# Minibinder mutations against the flavin reductase RutF

The target was RutF, an NADH-FMN oxidoreductase of the flavin reductase (DIM6/NTAB) family from Actinomycetes, or possibly one domain of it.

Target sequence: MHTTAPTAPFTAERPHGTDDDALPATGLSAAEFAAAFRRYPGGVAVVTADSALGPVALTVTSIVSVSADPPLFAFSIGHQASTATGIRNANSYVVHFLGSEQLPIAQLCATSGVDRFADRSLWSRLPSGEPYFPSAPVRIVGQRIDQLDTASASLILVLAQGSHVGTETDAGPPLVYHDRGWHELSSQSQLGRR

Starting 90-residue minibinder: MKLKTEKEKKKFVKNYLKDLKEEYEETGGKDNSVYEVIELIKKGKGKDKSLEEIAEDIYDVIDYESPFSPSEQVDEEEFLEILVEIIKEL

Here is the predicted structure of the unmutated complex.
Amino acid sequence: MHTTAPTAPFTAERPHGTDDDALPATGLSAAEFAAAFRRYPGGVAVVTADSALGPVALTVTSIVSVSADPPLFAFSIGHQASTATGIRNANSYVVHFLGSEQLPIAQLCATSGVDRFADRSLWSRLPSGEPYFPSAPVRIVGQRIDQLDTASASLILVLAQGSHVGTETDAGPPLVYHDRGWHELSSQSQLGRR
Amino acid sequence: MKLKTEKEKKKFVKNYLKDLKEEYEETGGKDNSVYEVIELIKKGKGKDKSLEEIAEDIYDVIDYESPFSPSEQVDEEEFLEILVEIIKEL
Repeated sequence: MHTTAPTAPFTAERPHGTDDDALPATGLSAAEFAAAFRRYPGGVAVVTADSALGPVALTVTSIVSVSADPPLFAFSIGHQASTATGIRNANSYVVHFLGSEQLPIAQLCATSGVDRFADRSLWSRLPSGEPYFPSAPVRIVGQRIDQLDTASASLILVLAQGSHVGTETDAGPPLVYHDRGWHELSSQSQLGRR
Repeated sequence: MKLKTEKEKKKFVKNYLKDLKEEYEETGGKDNSVYEVIELIKKGKGKDKSLEEIAEDIYDVIDYESPFSPSEQVDEEEFLEILVEIIKEL
């Protein structure tokens, strides 16, 4: 019997079903993970796309900026969402950052079993075809450039190609979701001098 | 629109859980949140957690996966109370 080669050390991992149900390195339970993220406040956004079956929309709190140059952002979408297939298969998206006056749109796009686009007065299409909600104070249109799939969710990387940044006068303060509740940022929440 | 009667609210919560389980089965067990809801129900009764704590864990997973949706029809506190009743029956 002779040796393991040096390149084999990675096989020396501890995989490991060897011990007594000790797979503690497999991660948190879903409940533990969800409880932790319940404590993390998220800006409320809506993602829209056009799909083979018509426009789709989904409320998310997962928008993350990736870099300014190149202008990249990402978002995640759970596969159980009814719109997940349409969003995962789209090539371009509009992301909407919502103010408190857009709470009804946030609630609409989080509600299962309704036609989120039934009221034609709420939405329109960009010249390039993407559906969007004009009342949202900040909108970013962009092209999917990569997608990472896990078993239960997809992370989508987007190159931002156009934007609208309106005033907060008609939108209200930024809409936040935290601890199972809707919140807005106000002058009372501001810390320090402005 | 929030539901008005206790009977309607209980039916909504029971159907909500049934739909989650059906989605889990339709995806071949790939929806981890649905699996976690099922496992919490199966193992929670009388173990190391109170029924109220188990209901909170279930609600946390539901809210993570589909935030806002149940609270449009049934308030969080009422949803949790009905969950405790359902868990007692498992």

The target site included a helix running from Ala30 to Arg38, another around Gln107 and Ala110, strand residues Thr59, Tyr177 and Trp182, and loop residues Gln80, Ser112 and Arg180. All structures and binding changes here were computed, and none was measured.

## D31S/N32E/E56K/E76A

The D31S/N32E/E56K/E76A variant was predicted to bind far less avidly than the starting design, with no reliable pose. Binder Glu56 and Glu76 had formed salt bridges with target Arg180. Lysine reversed one charge and alanine removed the other, a plausible cause, although binder Asp31 and Asn32, near target Gln80 and Ser152, changed too.

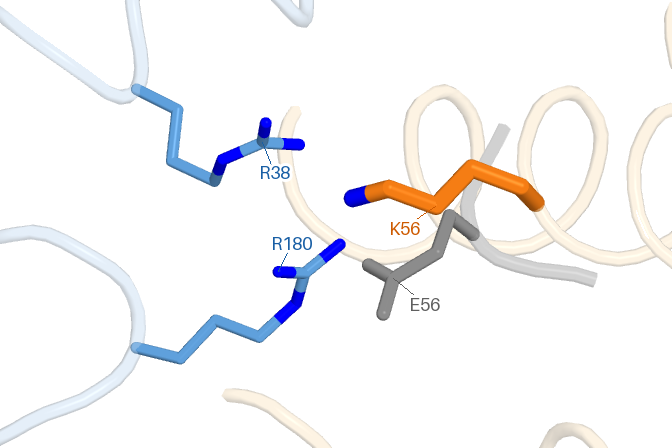
E56K near target Arg38 and Arg180, with the old side chain gray, the new one orange and target residues blue. In every panel, a dashed line is a polar contact in that particular model; the text goes by what most predictions agree on, which may be fewer bonds.

## F68Y/E72F

The F68Y/E72F variant looked like neither a better nor a worse binder in the model, and was not kept. Binder Tyr68 rested against target Thr59, Ala110, Tyr177 and Trp182, as phenylalanine had. In the same binder loop, Phe72 still touched target Gln107 but lacked the glutamate's hydrogen bond, suggesting that this bond was dispensable.

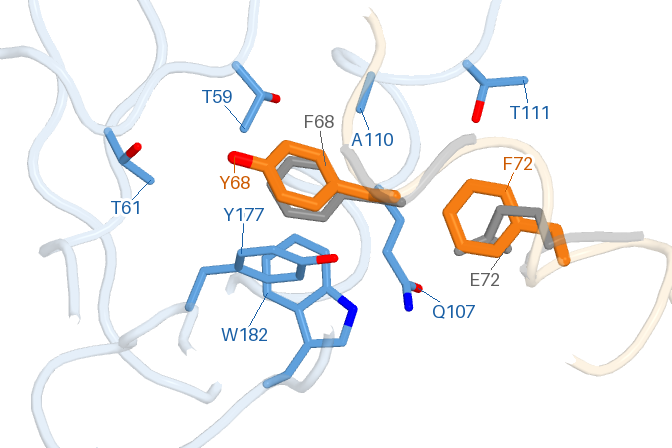
F68Y and E72F with target Thr59, Gln107, Ala110, Tyr177 and Trp182.

## N32V/E56W/D60E/E65N

Due to N32V/E56W/D60E/E65N, the predicted interaction was severely undermined, and no pose could be trusted. On binder helix 3, Asp60 had bridged target Arg38 and Arg180, and Glu65 had touched target Gln80. Lengthening Asp60 while replacing the Glu56 charge with a bulky tryptophan may have disrupted the pairing with the arginines.

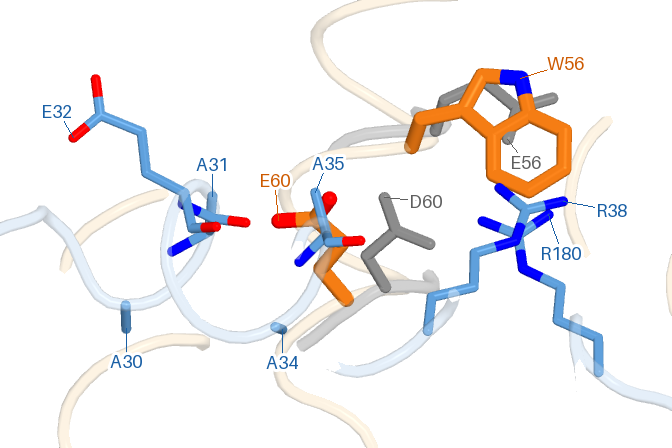
D60E and E56W near target Arg38 and Arg180, with the variant laid onto the earlier design's pose.

## V34S/D60E/S66N/E76Q

The computed effect of V34S/D60E/S66N/E76Q on binding was a large reduction, again without a dependable pose. Binder Val34 and Ser66 had made little or no target contact. The likelier causes were the longer acid at binder position 60 and the neutral Gln76, which could not form a salt bridge with target Arg180.

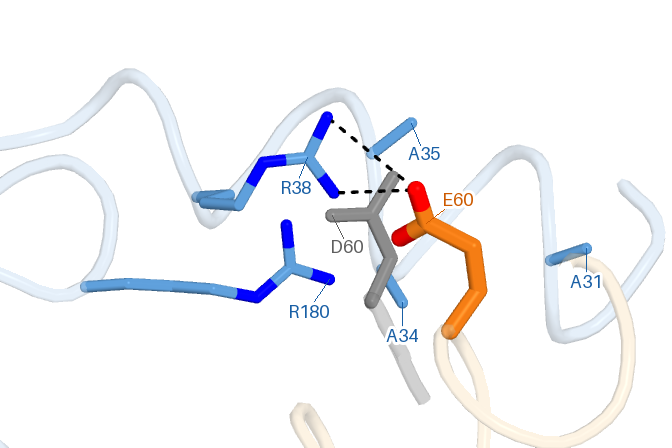
D60E with target Ala34, Arg38 and Arg180.

## D31I/N32D/V61F/E76G

Our model suggested that D31I/N32D/V61F/E76G greatly hindered recognition of the target, leaving the placement uncertain. Binder Val61 had sat against target Ala30 and Ala31, where phenylalanine may have been too large. Glycine also removed the binder's Glu76 salt bridge and could have loosened helix 4.

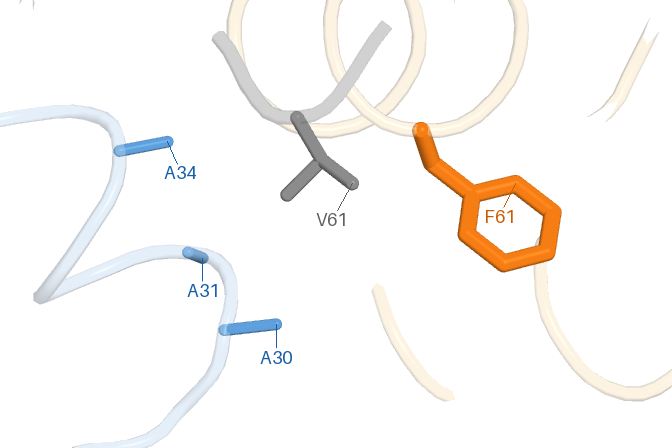
V61F with target Ala30, Ala31 and Ala34.

## V34T/E56P/F68E/E72L

The V34T/E56P/F68E/E72L variant was expected to bind less avidly than the starting design, and its pose was unresolved. Proline removed the binder's Glu56 salt bridge and probably strained helix 3. Glutamate replaced the binder's Phe68 ring, which had lain against target Tyr177 and Trp182, and a charge may suit that aromatic surface poorly.

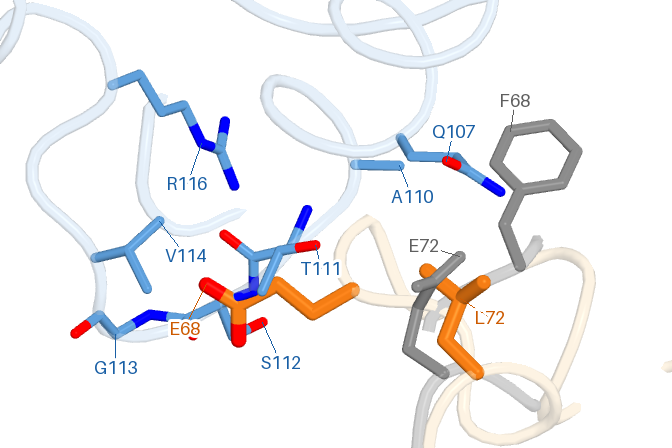
F68E and E72L near target Gln107, Ala110 and Ser112, with the variant laid onto the earlier design's pose.

## K7E/V61I/S66Q/S69K

The K7E/V61I/S66Q/S69K variant looked like a better binder in the model and became the best design so far. Binder Ile61 kept valine's contacts with target Ala30 and Ala31, perhaps fitting them more snugly. In the binder loop, Lys69 reached target Ser112 and Gln66 grazed target Gln80, while Glu7 on helix 1 made no lasting contact. Binder Glu36 also gained a hydrogen bond to the target Ala30 backbone. No single mutation could be credited.

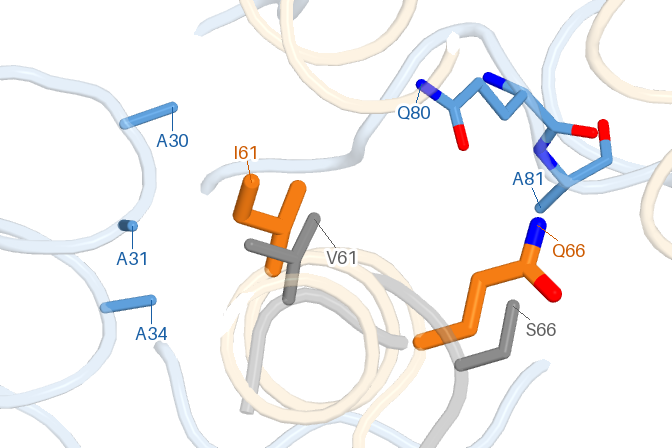
V61I and S66Q with target Ala30, Ala31 and Gln80.

## L20I/D60E/Y64A/L80M

Due to L20I/D60E/Y64A/L80M, the modelled interaction was badly weakened and had no reliable pose. Binder Tyr64 had covered target Phe33, Ala34 and Phe37, a nonpolar patch that alanine could hardly fill. D60E had now appeared repeatedly in variants without a clear pose, suggesting that the acid's length mattered, though it was never tried alone.

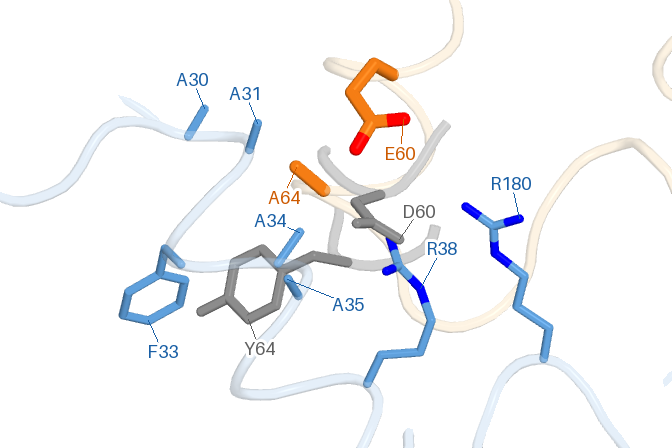
Y64A and D60E with target Phe33, Ala34, Arg38 and Arg180.

## G29D/F68T

The predicted effect of G29D/F68T, judged against the best design so far, was a reduction in binding. The pose shifted, and binder Thr68 touched target Ala110 and Ser112, giving up phenylalanine's contacts with target Thr59, Tyr177 and Trp182. Binder Asp29 only brushed target Ala151. Losing the aromatic contacts with little in return may explain the decline.

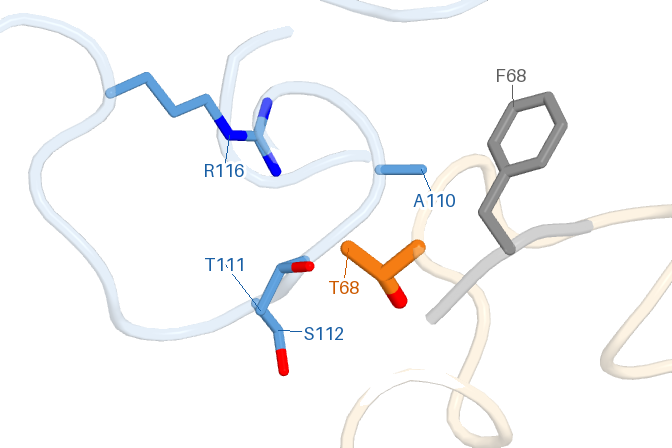
F68T with target Ala110 and Ser112, with the old binder laid onto the new pose.

## Y35H/D63W/F68Y/E76D

Our model suggested that Y35H/D63W/F68Y/E76D strongly hindered recognition, and it found no convincing pose. F68Y had been tolerated earlier, and binder Tyr35 had no stable target contact. Suspicion therefore fell on D63W, which removed the carboxylate hydrogen-bonded to target Tyr177, and E76D, which shortened the reach toward target Arg180.

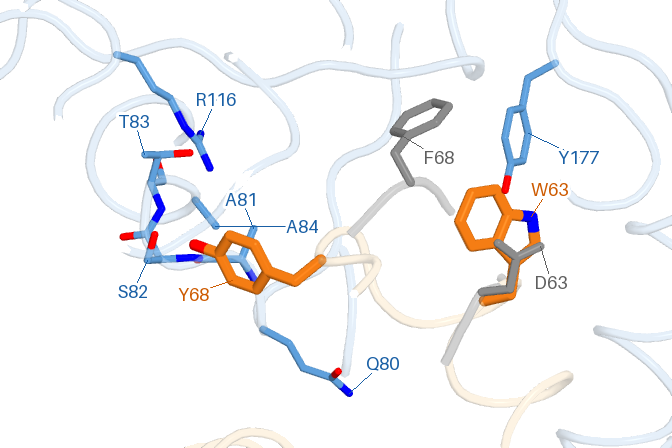
F68Y and D63W near target Gln80, Arg116 and Tyr177, with the variant laid onto the earlier design's pose.

## F68G/K69F

The F68G/K69F variant was predicted to bind far more avidly than the best design so far, and replaced it. The pose shifted, and the backbone of binder Gly68 hydrogen-bonded to target Tyr177. Binder Gln66 now hydrogen-bonded to the target Thr59 backbone and lay against target Ala110, while binder Asp63 gained contact with target Arg180.

Binder Phe69 only skimmed target Ala110 and Ser112. Glycine's small size and flexibility may have let the loop settle closer in a way threonine had not, although the two mutations were not separated.

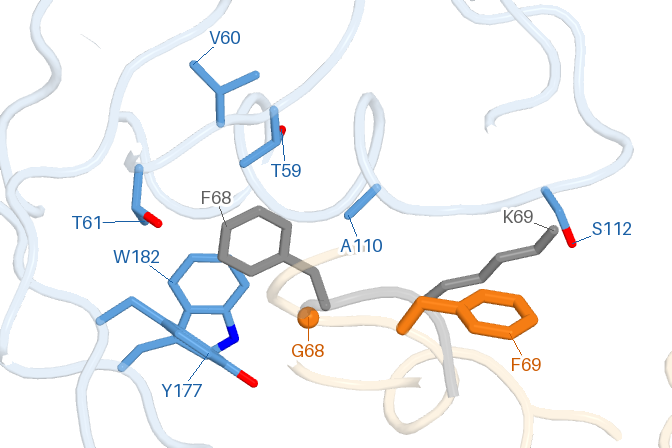
F68G and K69F with target Thr59, Ala110, Ser112 and Tyr177.

## E23N/I61V/D63E/F69K

The E23N/I61V/D63E/F69K variant looked like a much worse binder in the model. Binder Val61 still met target Ala30 and Ala31, Lys69 touched target Ser112, and Asn23 loosened the contact with target Gln80. Binder Glu63 kept the hydrogen bond to target Tyr177 but no longer packed against it. Binder Gln66, though unchanged, lost its hold on target Thr59 and Ala110, which may have been the main cost.

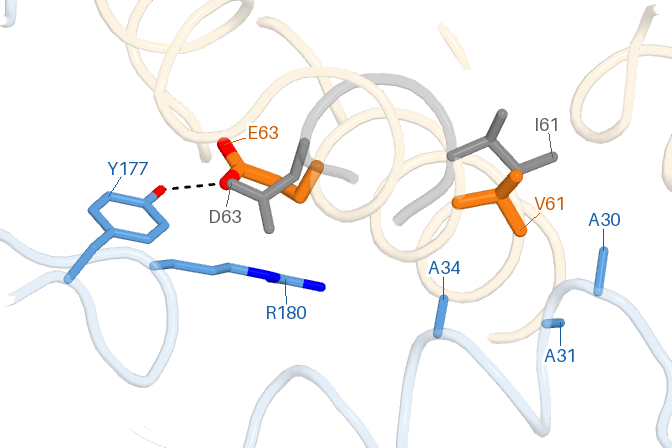
I61V and D63E with target Ala30, Ala31, Tyr177 and Arg180.

## V34I/F69K

Due to V34I/F69K, the computed interaction was undermined. Binder Ile34 gained contact with target Gln80, and Lys69 grazed target Ala110 and Ser112 as phenylalanine had. Binder Asp63 lost contact with target Arg180, but these small changes did not clearly explain the result. Both variants restoring Lys69 fared worse, hinting that phenylalanine suited the glycine-containing loop.

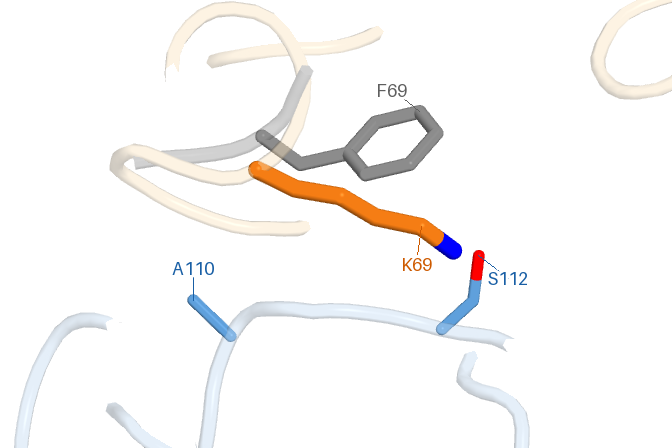
F69K with target Ala110 and Ser112.

## F12L/L20V/Y64F/Q66M

The modelled effect of F12L/L20V/Y64F/Q66M on binding was a large reduction. Binder Phe64 preserved tyrosine's contacts with target Phe33, Ala34 and Phe37. Binder Met66, lacking glutamine's amide, lost the hydrogen bond to target Thr59 along with the Ala110 contact, again pointing to Gln66. The smaller residues at binder positions 12 and 20, on helix 1, may also have disturbed the fold.

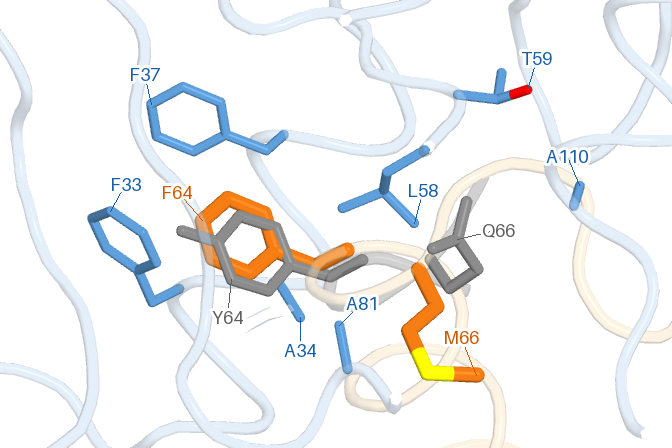
Y64F and Q66M with target Phe33, Phe37, Thr59 and Ala110.

## D19E/E23N/E65M/E72M

Our model suggested that D19E/E23N/E65M/E72M enhanced recognition of the target, and the variant was kept. Binder Met65 lay against target Gln80, which glutamate had only brushed, and Met72 stayed on target Gln107 without the hydrogen bond. Flexible, uncharged side chains may suit these glutamines, though neither mutation was isolated. Binder Glu19 made no lasting contact, Asn23 eased away from target Gln80, and Tyr64 lost target Phe37.

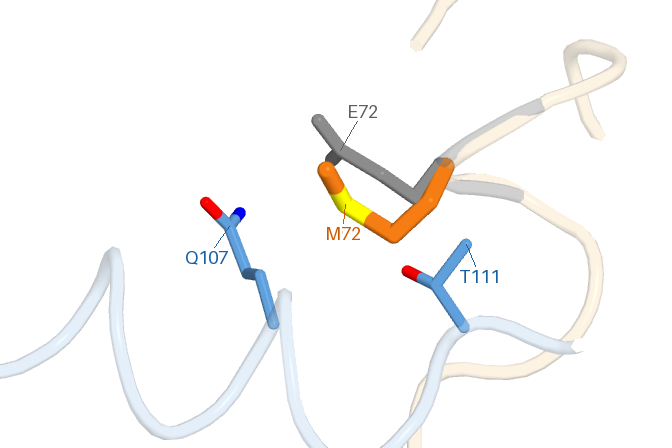
E72M with target Gln107 and Thr111.

## The final design

The best design overall carried K7E/D19E/E23N/V61I/E65M/S66Q/F68G/S69F/E72M. It was predicted to bind far better than the starting design, with a confidently modelled interface.

Final sequence: MKLKTEEEKKKFVKNYLKELKENYEETGGKDNSVYEVIELIKKGKGKDKSLEEIAEDIYDIIDYMQPGFPSMQVDEEEFLEILVEIIKEL

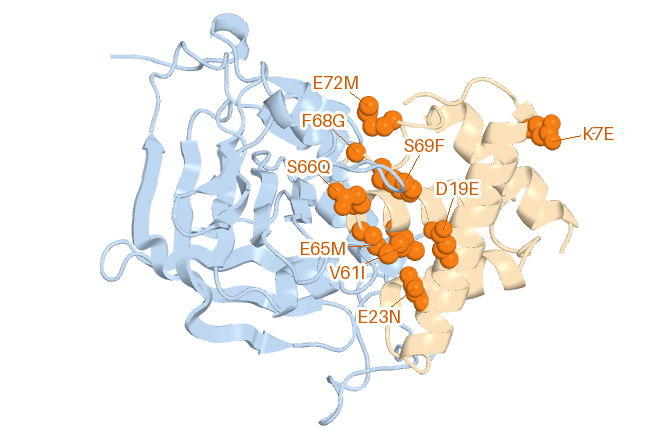
The final complex, with the target pale blue, the binder pale orange and side chains that differ from the start as orange spheres.

## What this target wants from a binder

The predictions favored acidic binder residues around target Arg38 and Arg180, namely Glu56, Asp60 and Glu76, with Asp63 hydrogen-bonded to target Tyr177. Every variant altering one of these fared worse, even when the charge was kept, though other mutations always came along. Against the target's Ala30 to Ala34 stretch, the model favored a medium aliphatic residue such as isoleucine at binder position 61 and an aromatic ring at 64.

In the binder loop, the favored combination was Gln66, Gly68 and Phe69, which allowed hydrogen bonds to target Thr59 and Tyr177. Methionines at binder positions 65 and 72 appeared to suit target Gln80 and Gln107. The predictions argued against neutralizing or resizing the key acids, placing a bulky ring at 61, truncating 64, removing the amide at 66, or using threonine or glutamate at 68.